Q: What is the target?

A: It is an 8-oxo-dGTP diphosphatase from Bacteroidota, an enzyme that breaks down an oxidized nucleotide. All structures and binding effects discussed here are model predictions, not experimental findings.

Q: The target's sequence is: MKHYKVVAAVIEHEGAVLCTQKGEHNYPYLSYKYEFPGGKVEHGERDEDALIREIDEELALCIRVNRKIAVVNHQYPDFMITLTAFHCNSTSREVTLVEHLHAVWLPKEKLKTLAWAAADQPILQYL

The starting 64-residue minibinder is: SEEVEEVREQLKAARQRRDETFNAYMEALDNTDDPEVLEEAYKQALASAKNVYRIMRELKALLA

The predicted pose of the binder on its target:
């Protein structure tokens, strides 16, 4: 079974957290779900540098990575994922959507109202 | 091209509708516990998101 190891950014700006929505996915359980943005770590890349790169590539957003806040191991029907989440700050809420359908900034108390990808859901406990 | 510009306008309209239905769902969550109202608002928001995805794919294909 494939096992993906990814990093995710919980990006905060002036009390709101960035939530991004996936488009259609080959695995239906991921389609149109909300997630904390991120991706795979490359080429001996440090986790923090991978986040800065991924967020710039996906959203054209500049972030500062503060600290690790969660490690989630989740078994999906077709693969396993280890998701390492980091608290981050941005200097702006301006984003450019390259592949995500929607980006919305929500206060922490509203995060649980979104339909999160299953691996991302546990991260909400640490916010 | 005239075709590309027409799809760009469709995408703009679809994104406006997505924002409207998303905000309506958020507002419904604040104002009611009625599961039928909440389910309908959610379905509208999801349908709007799917429509944005479809149009984004159309535009990407035209620009390829």
């Amino acid at each position: 079974m494939k096992h993906y190891k990814v990093v995710a950014a919980v990006i905060e700006h002036e009390g709101a957290v960035l939530c991004t929505q996936k488009g259609e996915h080959n695995y239906p359980y991921l389609s149109y779900k909300y997630e904390f943005p991120g991706g795979k770590v490359e080429h001996g890349e440090r986790d923090e540098d991978a986040l800065i790169r991924e967020i710039d590539e996906e959203l054209a957003l500049c972030i500062r990575v503060n600290r690790k806040i969660a490690v989630v191991n989740h078994q999906y029907p077709d693969f396993m994922i280890t998701l390492t989440a980091f608290h981050c700050n941005s200097t702006s809420r301006e984003v450019t959507l390259v592949e995500h359908l929607h980006a919305v900034w929500l206060p922490k108390e509203k995060l649980k109202t979104l339909a999160w990808a299953a691996a991302d859901q546990p991260i909400l406990q640490y916010l | 091209s005239e075709e590309v510009e027409e799809v760009r306008e469709q995408l703009k309209a679809a994104r406006q509708r997505r924002d409207e239905t998303f905000n309506a769902y958020m507002e419904a969550l604040d104002n009611t516990d009625d599961p039928e109202v909440l389910e309908e608002a959610y379905k509208q928001a999801l349908a709007s998101a799917k429509n944005v995805y479809r149009i984004m794919r159309e535009l990407k294909a035209l620009l390829a």

Where do they meet?

A: The target's site spans strand residues such as Tyr32, Leu101, His102 and Val104, loops carrying Glu24, Glu99 and Leu114, and the helical Lys110 and Thr113. Two binder helices lie against it. Each variant is made from the best design so far, called the template.

Q: Is it correct to say that the E58K variant outperforms the starting design?

A: Yes, it is predicted to bind better. This helix 2 position has no steady target contact as either glutamate or lysine, so contacts don't explain the gain. The mutation enters the template.

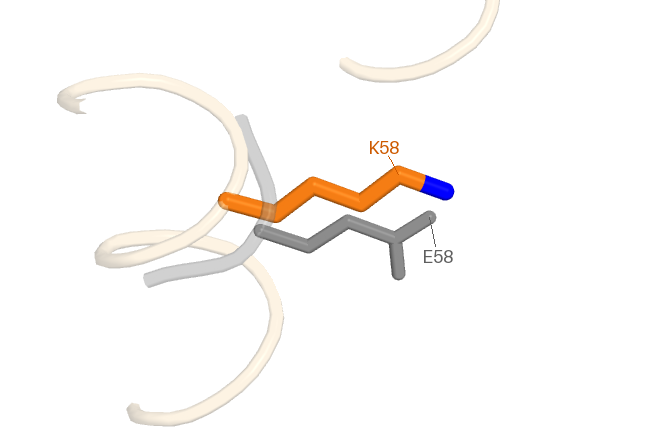
Close-up of E58K, with the old side chain gray and the new one orange; target residues, blue in other close-ups, are too distant to appear. In every panel, a dashed line is a polar contact in that particular model; some don't hold up in repeat predictions, and the text doesn't count them.

Q: Is the variant with L38I and N51Q worse at binding than the template?

A: No, the predictions are comparable. Neither helix 2 position engages the target steadily before or after these conservative mutations. The template stays.

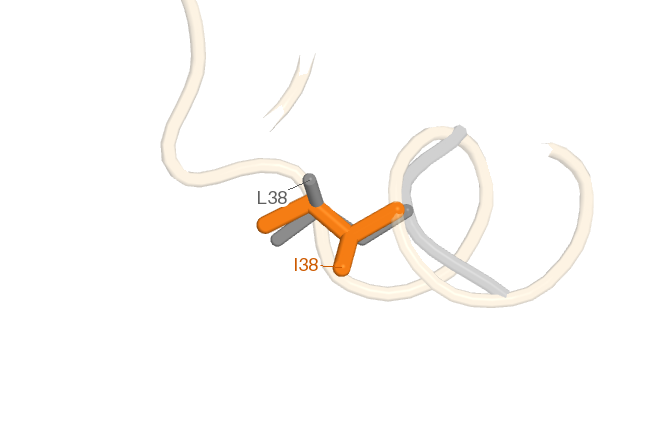
Close-up of L38I, with no target residue near enough to draw.

Q: Does M26Y push affinity up or down?

A: Far down, in the prediction. Met26 on helix 1 rests against the target's Thr113, while the tyrosine variant cannot be placed reliably. A rigid ring may not fit where flexible methionine does, and Met26 stays.

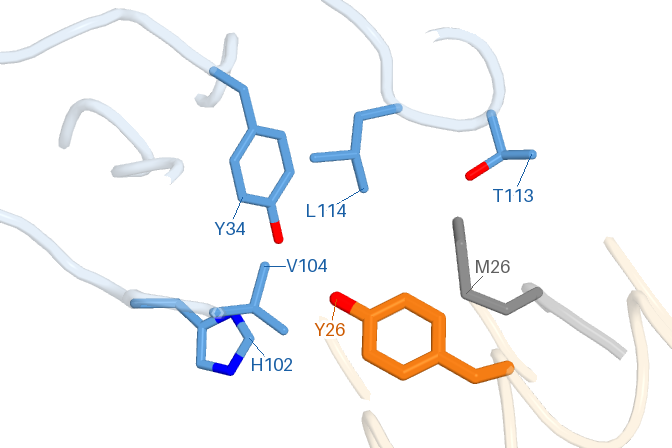
M26Y with target residues including Val104, Thr113 and Leu114.

Q: Is Y53N expected to increase affinity?

A: Yes, an increase is expected. Tyr53 on helix 2 lies against the target's Gly23, Glu24 and Leu101. Asn53 packs against Tyr32 and Leu101 and hydrogen-bonds to the Glu24 backbone, suggesting that a short amide suits this loop.

Elsewhere, the binder's Arg18 trades its bond to the Leu101 backbone for bonds to target Gln21 and Tyr34. Binder Arg15 gains contact with target Leu97, and binder Leu29 leaves Thr113. Y53N is carried forward.

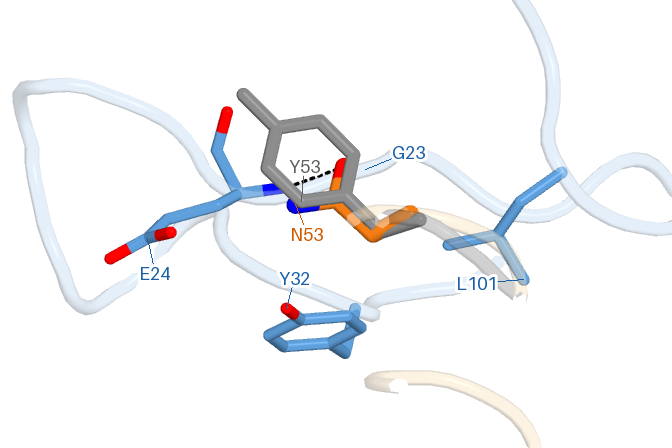
Y53N with target Gly23, Glu24, Tyr32 and Leu101.

Q: Is binding lower or higher after D30N and N53Q?

A: Lower, as modelled. On helix 1, Asp30 forms a salt bridge with target Lys110, whereas neutral Asn30 only grazes Thr113. The longer Gln53 keeps contact with Leu101 but loses Tyr32 and the Glu24 backbone bond. The binder shifts, bringing its Ala49 and Lys50 onto Leu101 and breaking Arg18's bonds to Gln21 and Tyr34. Either mutation could be responsible, and neither is kept.

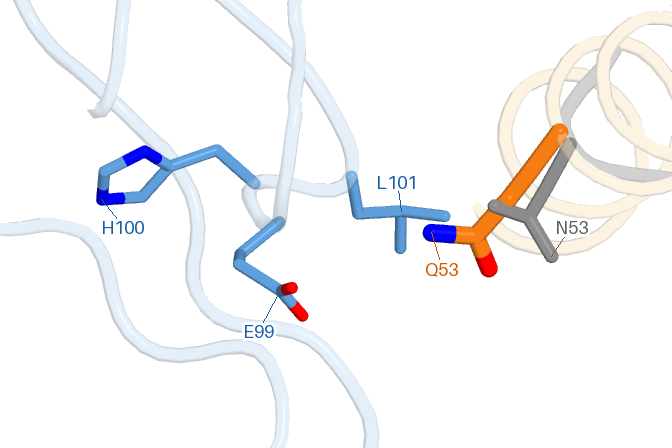
N53Q with target Glu99, His100 and Leu101, the old binder overlaid on the new pose.

Q: Does the variant with D19L and M26L outperform the template?

A: No, it is predicted to underperform by a wide margin. On helix 1, Asp19 hydrogen-bonds to target His102, which a leucine side chain cannot do. Branched Leu26 only brushes target Leu106 and Thr113, giving up methionine's packing against the latter. The two effects cannot be separated, and both mutations are dropped.

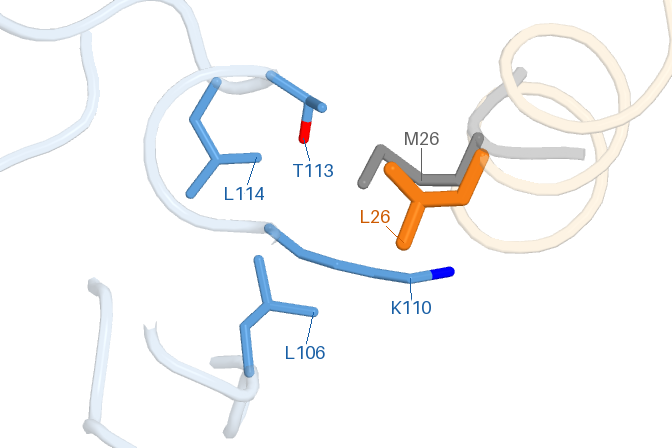
M26L with target Leu106, Lys110, Thr113 and Leu114.

Q: Is the K50M variant worse at binding than the template?

A: No, their computed binding is comparable. Both side chains reach from helix 2 to lie on target Tyr32, so this contact probably depends on lysine's hydrocarbon stretch more than its charge. Lys50 remains.

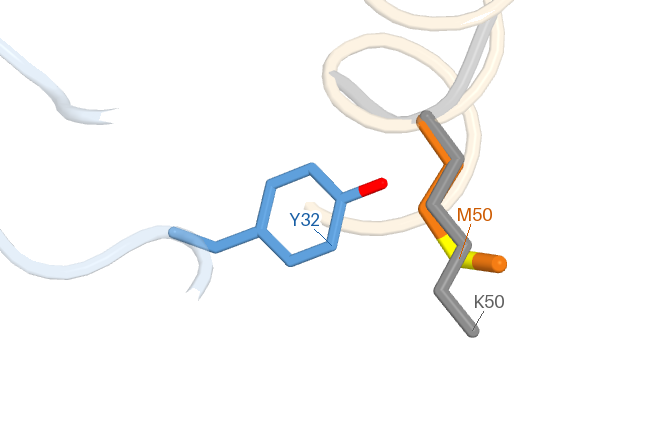
K50M beside target Tyr32.

Q: In your view, does L46I move affinity up or down?

A: Neither direction, it seems from the prediction. Leu46 on helix 2 only skims target Tyr32, so there may be little to lose when isoleucine makes no lasting contact. The binder's Asn53 gains a hydrogen bond to Tyr32, but the template is unchanged.

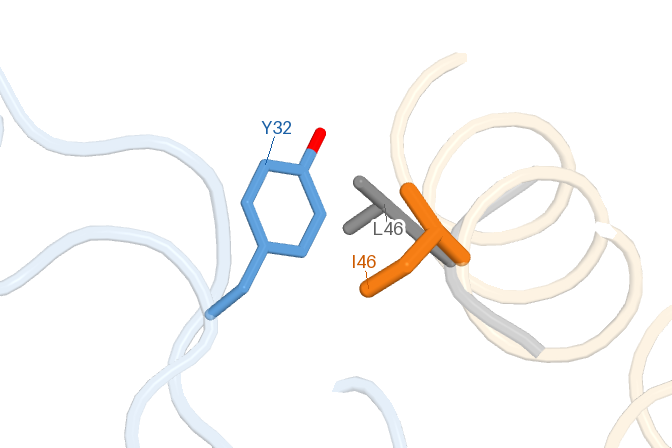
L46I beside target Tyr32.

Q: Are A45N and A49V together expected to increase affinity?

A: Yes, a gain is expected. Both sit on helix 2, where position 45 has no steady target contact either way. Ala49 touches Tyr32, and the larger valine reaches Gln21 as well. Fuller packing is a plausible cause, though neither mutation is tested alone.

The binder's Asn53 also adds a hydrogen bond to Glu24, and Leu29 returns to Thr113. Arg18 switches from Gln21 and Tyr34 back to the Leu101 backbone, while Arg15 loses its packing against Leu97. Both mutations join the template.

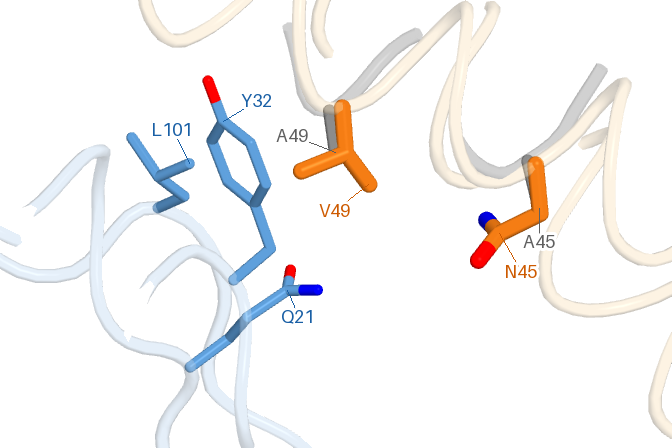
A49V and A45N with target Gln21, Tyr32 and Leu101.

Q: Is binding lower or higher after V49S and N53M?

A: Much lower, by prediction. Small, polar Ser49 gives up valine's packing and merely grazes target Gln21 and Leu101. Met53 lies against Gly23 and Leu101 but cannot replace asparagine's hydrogen bonds to Glu24. The salt bridge from binder Lys60 to target Glu99 also disappears. Any of these losses may contribute, and the template stands.

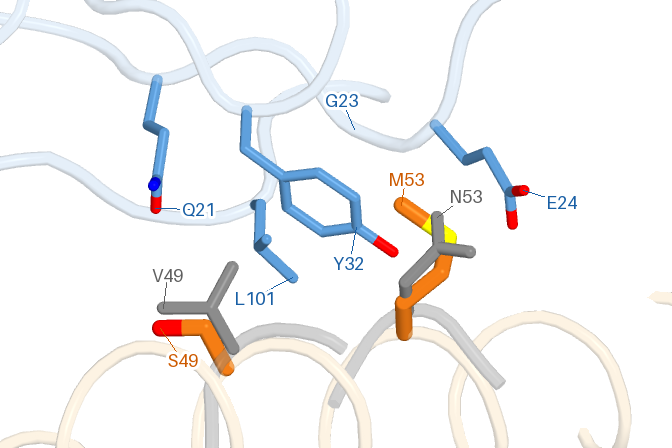
N53M and V49S with target Gln21, Gly23, Glu24, Tyr32 and Leu101.

Q: Is it fair to say that the K60H variant outperforms the template?

A: No, it underperforms in the model. Near the end of helix 2, Lys60 pairs with Glu99 and hydrogen-bonds to the backbone of target Val98. Histidine, shorter and mostly uncharged, hardly reaches either, which likely explains the decline. Asn53 also loses a bond to Glu24, and new packing by binder Val49 and Met56 does not compensate. Lys60 stays.

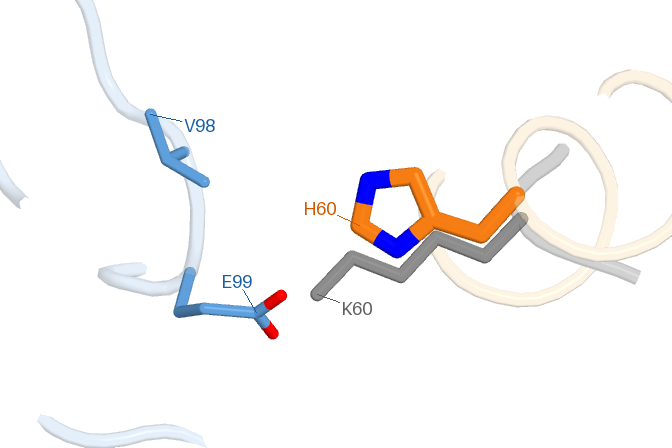
K60H with target Val98 and Glu99.

Q: Is the variant with F22Y and L46Q worse at binding?

A: Yes, it is predicted to be far worse. Phe22 on helix 1 nestles against target His102, Val104 and Leu114, and Leu46 now packs against Tyr32. The variant has no dependable bound arrangement to inspect. Both mutations put polar groups at largely nonpolar contacts, so either might be the cause. Neither is retained.

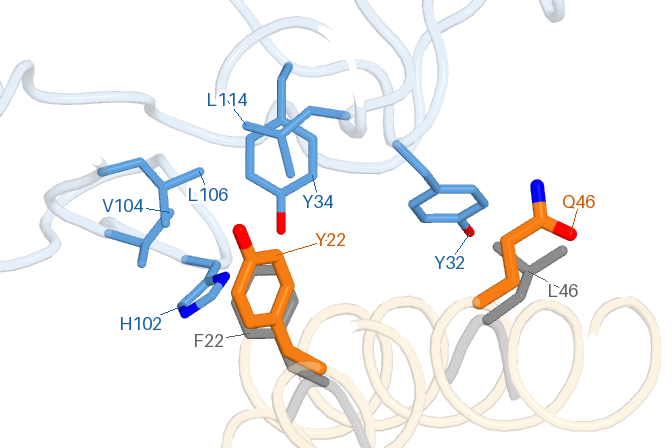
F22Y and L46Q overlaid on the template's pose, with target residues including Tyr32, His102, Val104 and Leu114.

Q: Which way do N53Y and M56K push affinity?

A: Sharply down, as computed. Tyr53 touches target Glu24, Tyr32 and Leu101 but lacks asparagine's hydrogen bonds. One turn along helix 2, Met56 lies on Leu101, whereas charged Lys56 only brushes it and His100. The salt bridges from binder Arg57 to Glu24 and Lys60 to Glu99 go too. This fits the earlier preference for Asn53, though M56K may share the blame. Both are dropped.

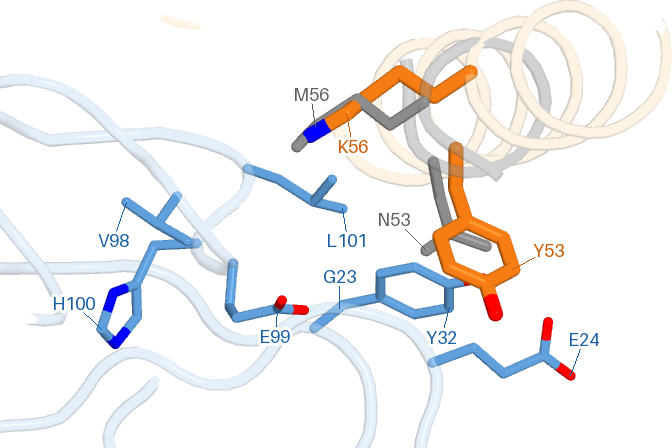
N53Y and M56K with target residues including Glu24, Tyr32, His100 and Leu101.

Q: On the current template, is L46I expected to increase affinity?

A: No, a large decrease is expected. Isoleucine still touches Tyr32, so that contact alone doesn't explain it. Further along, Val49 gains Leu101, but Met56 leaves it and Asn53 loses its Glu24 backbone bond. Branching near the backbone may alter how helix 2 sits. The same mutation is about neutral before A45N and A49V, so its effect appears to depend on its neighbors. Leu46 is retained.

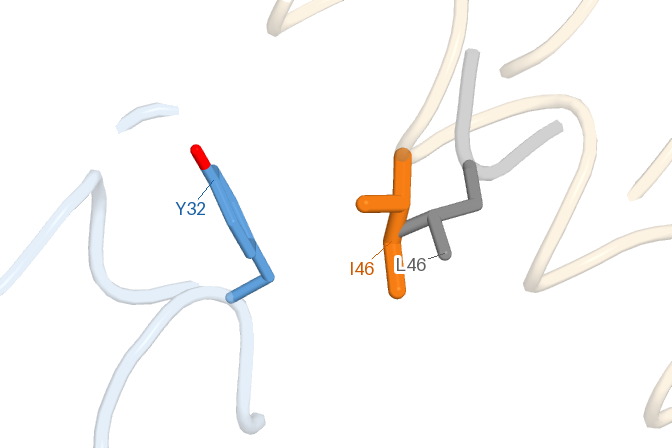
L46I next to target Tyr32.

Q: Is binding lower or higher after R18Y?

A: Predicted binding is lower. Arg18 on helix 1 bonds to the Leu101 backbone and rests on His102. Tyrosine keeps His102 and hydrogen-bonds to target Gln21 and Tyr34 instead. Binder Arg15, Asp19 and Val52 gain contacts, but Leu29, Leu46 and Val49 lose their packing against Thr113, Tyr32 and Gln21, respectively. The losses apparently outweigh the gains, and Arg18 stays.

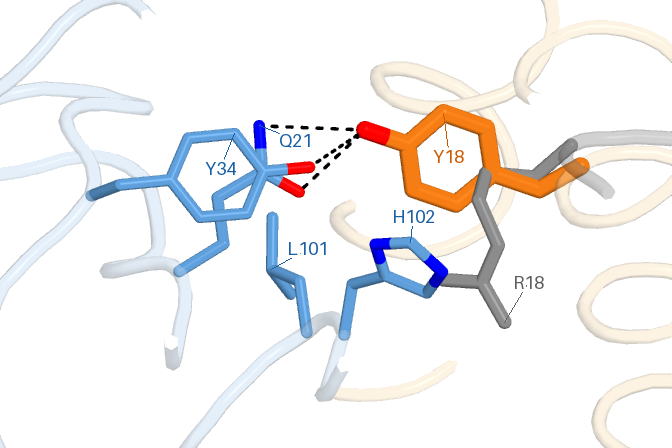
R18Y with target Gln21, Tyr34, Leu101 and His102.

Q: Does the variant with R15V and K60R outperform the template?

A: No, its modelled binding is far poorer. Arg15 on helix 1 only grazes target Leu97, and valine has no stable contact. Arg60 preserves lysine's interactions with Val98 and Glu99. These local changes explain little, but Asn53 loses its hydrogen bonds to Glu24, which may matter more. It is unclear which mutation causes that, and neither is kept.

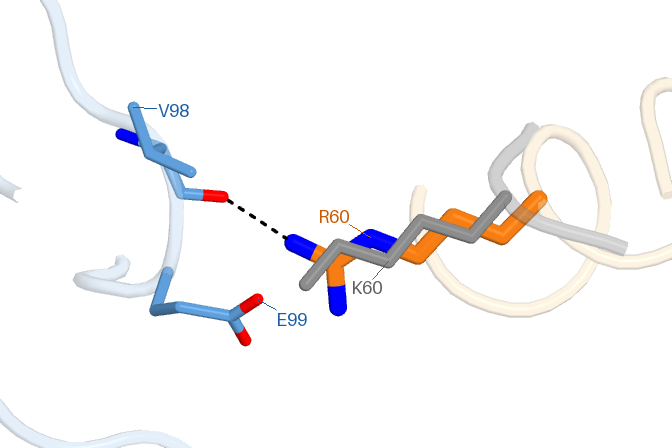
K60R with target Val98 and Glu99.

Q: Is the D19Y variant worse at binding than the template?

A: Yes, far worse in the prediction. Asp19 only lightly touches target His102 in this template, and tyrosine finds no steady partner. Binder Arg15 gains contact with Leu97 and bonds to the His100 and Leu101 backbones, while Arg18 loses its backbone bond and Leu29 and Leu46 lose their packing. The harm may therefore be indirect. Asp19 remains.

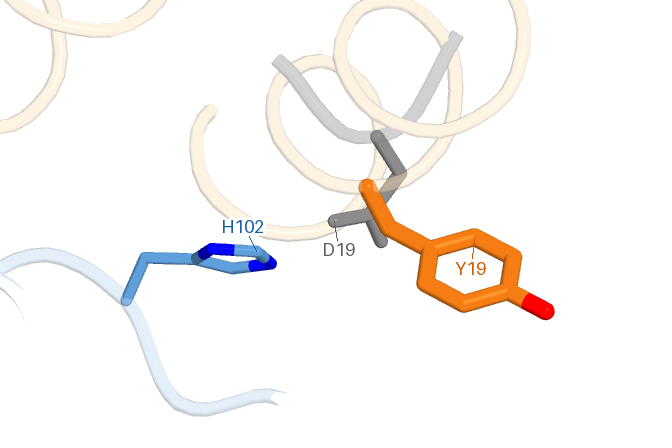
D19Y beside target His102.

Q: Would you say F22D moves affinity up or down?

A: Steeply down, according to the model. Phenylalanine's ring covers target His102, Val104 and Leu114, and with aspartate no trustworthy pose emerges. A small, charged side chain probably leaves this mostly hydrophobic patch unfilled and is costly to bury. Phe22 stays.

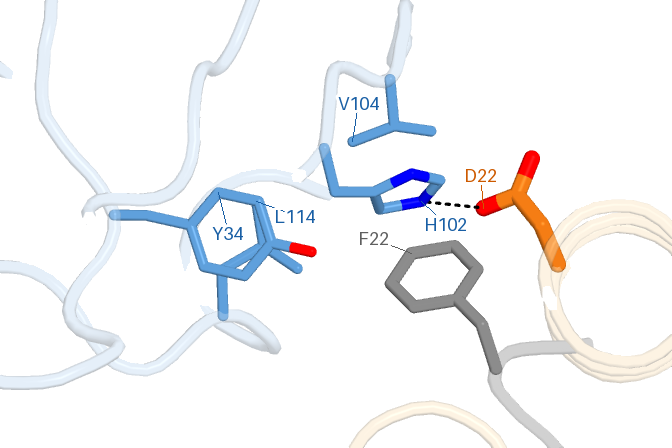
F22D with target Tyr34, His102, Val104 and Leu114.

Q: Which design is best overall?

A: The template carrying A45N, A49V, Y53N and E58K. It is predicted to bind far better than the start, with a confidently modelled interface.

Its sequence is: SEEVEEVREQLKAARQRRDETFNAYMEALDNTDDPEVLEEAYKQNLASVKNVNRIMRKLKALLA

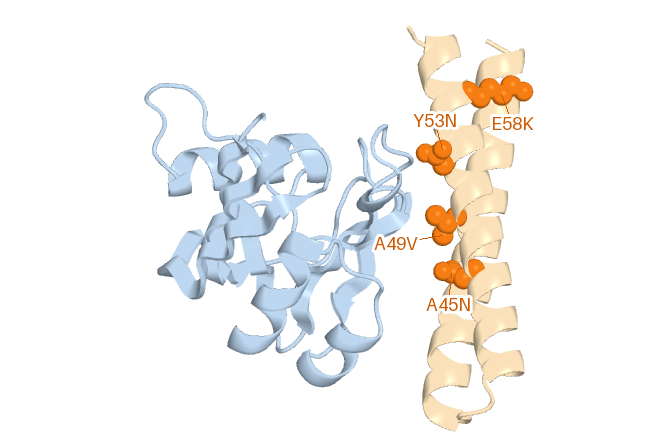
The whole final complex, with the target pale blue, the binder pale orange and the side chains that differ from the start as orange spheres.

Q: What does this target want from a binder?

A: On helix 1, the predictions favor Phe22's nonpolar ring against target His102, Val104 and Leu114, with flexible Met26 nearby. Around them, Arg18 bonds to the Leu101 backbone, Leu29 covers Thr113, and acidic Asp30 pairs with Lys110.

On helix 2, they favor the short amide of Asn53 bonding to target Glu24. Leu46, Val49 and the stem of Lys50 supply hydrocarbon around Tyr32, and methionine serves about as well at position 50. Met56 covers Leu101, while positive Arg57 and Lys60 meet Glu24 and Glu99. Lys58 is favored too, without a direct contact to explain it.

The predictions argue against aspartate at binder position 22, tyrosine at 18, 19, 26 or 53, histidine at 60, and mutations that disturb Asn53's hydrogen bonds. Even a conservative mutation such as L46I can be tolerated in one template and costly in the next.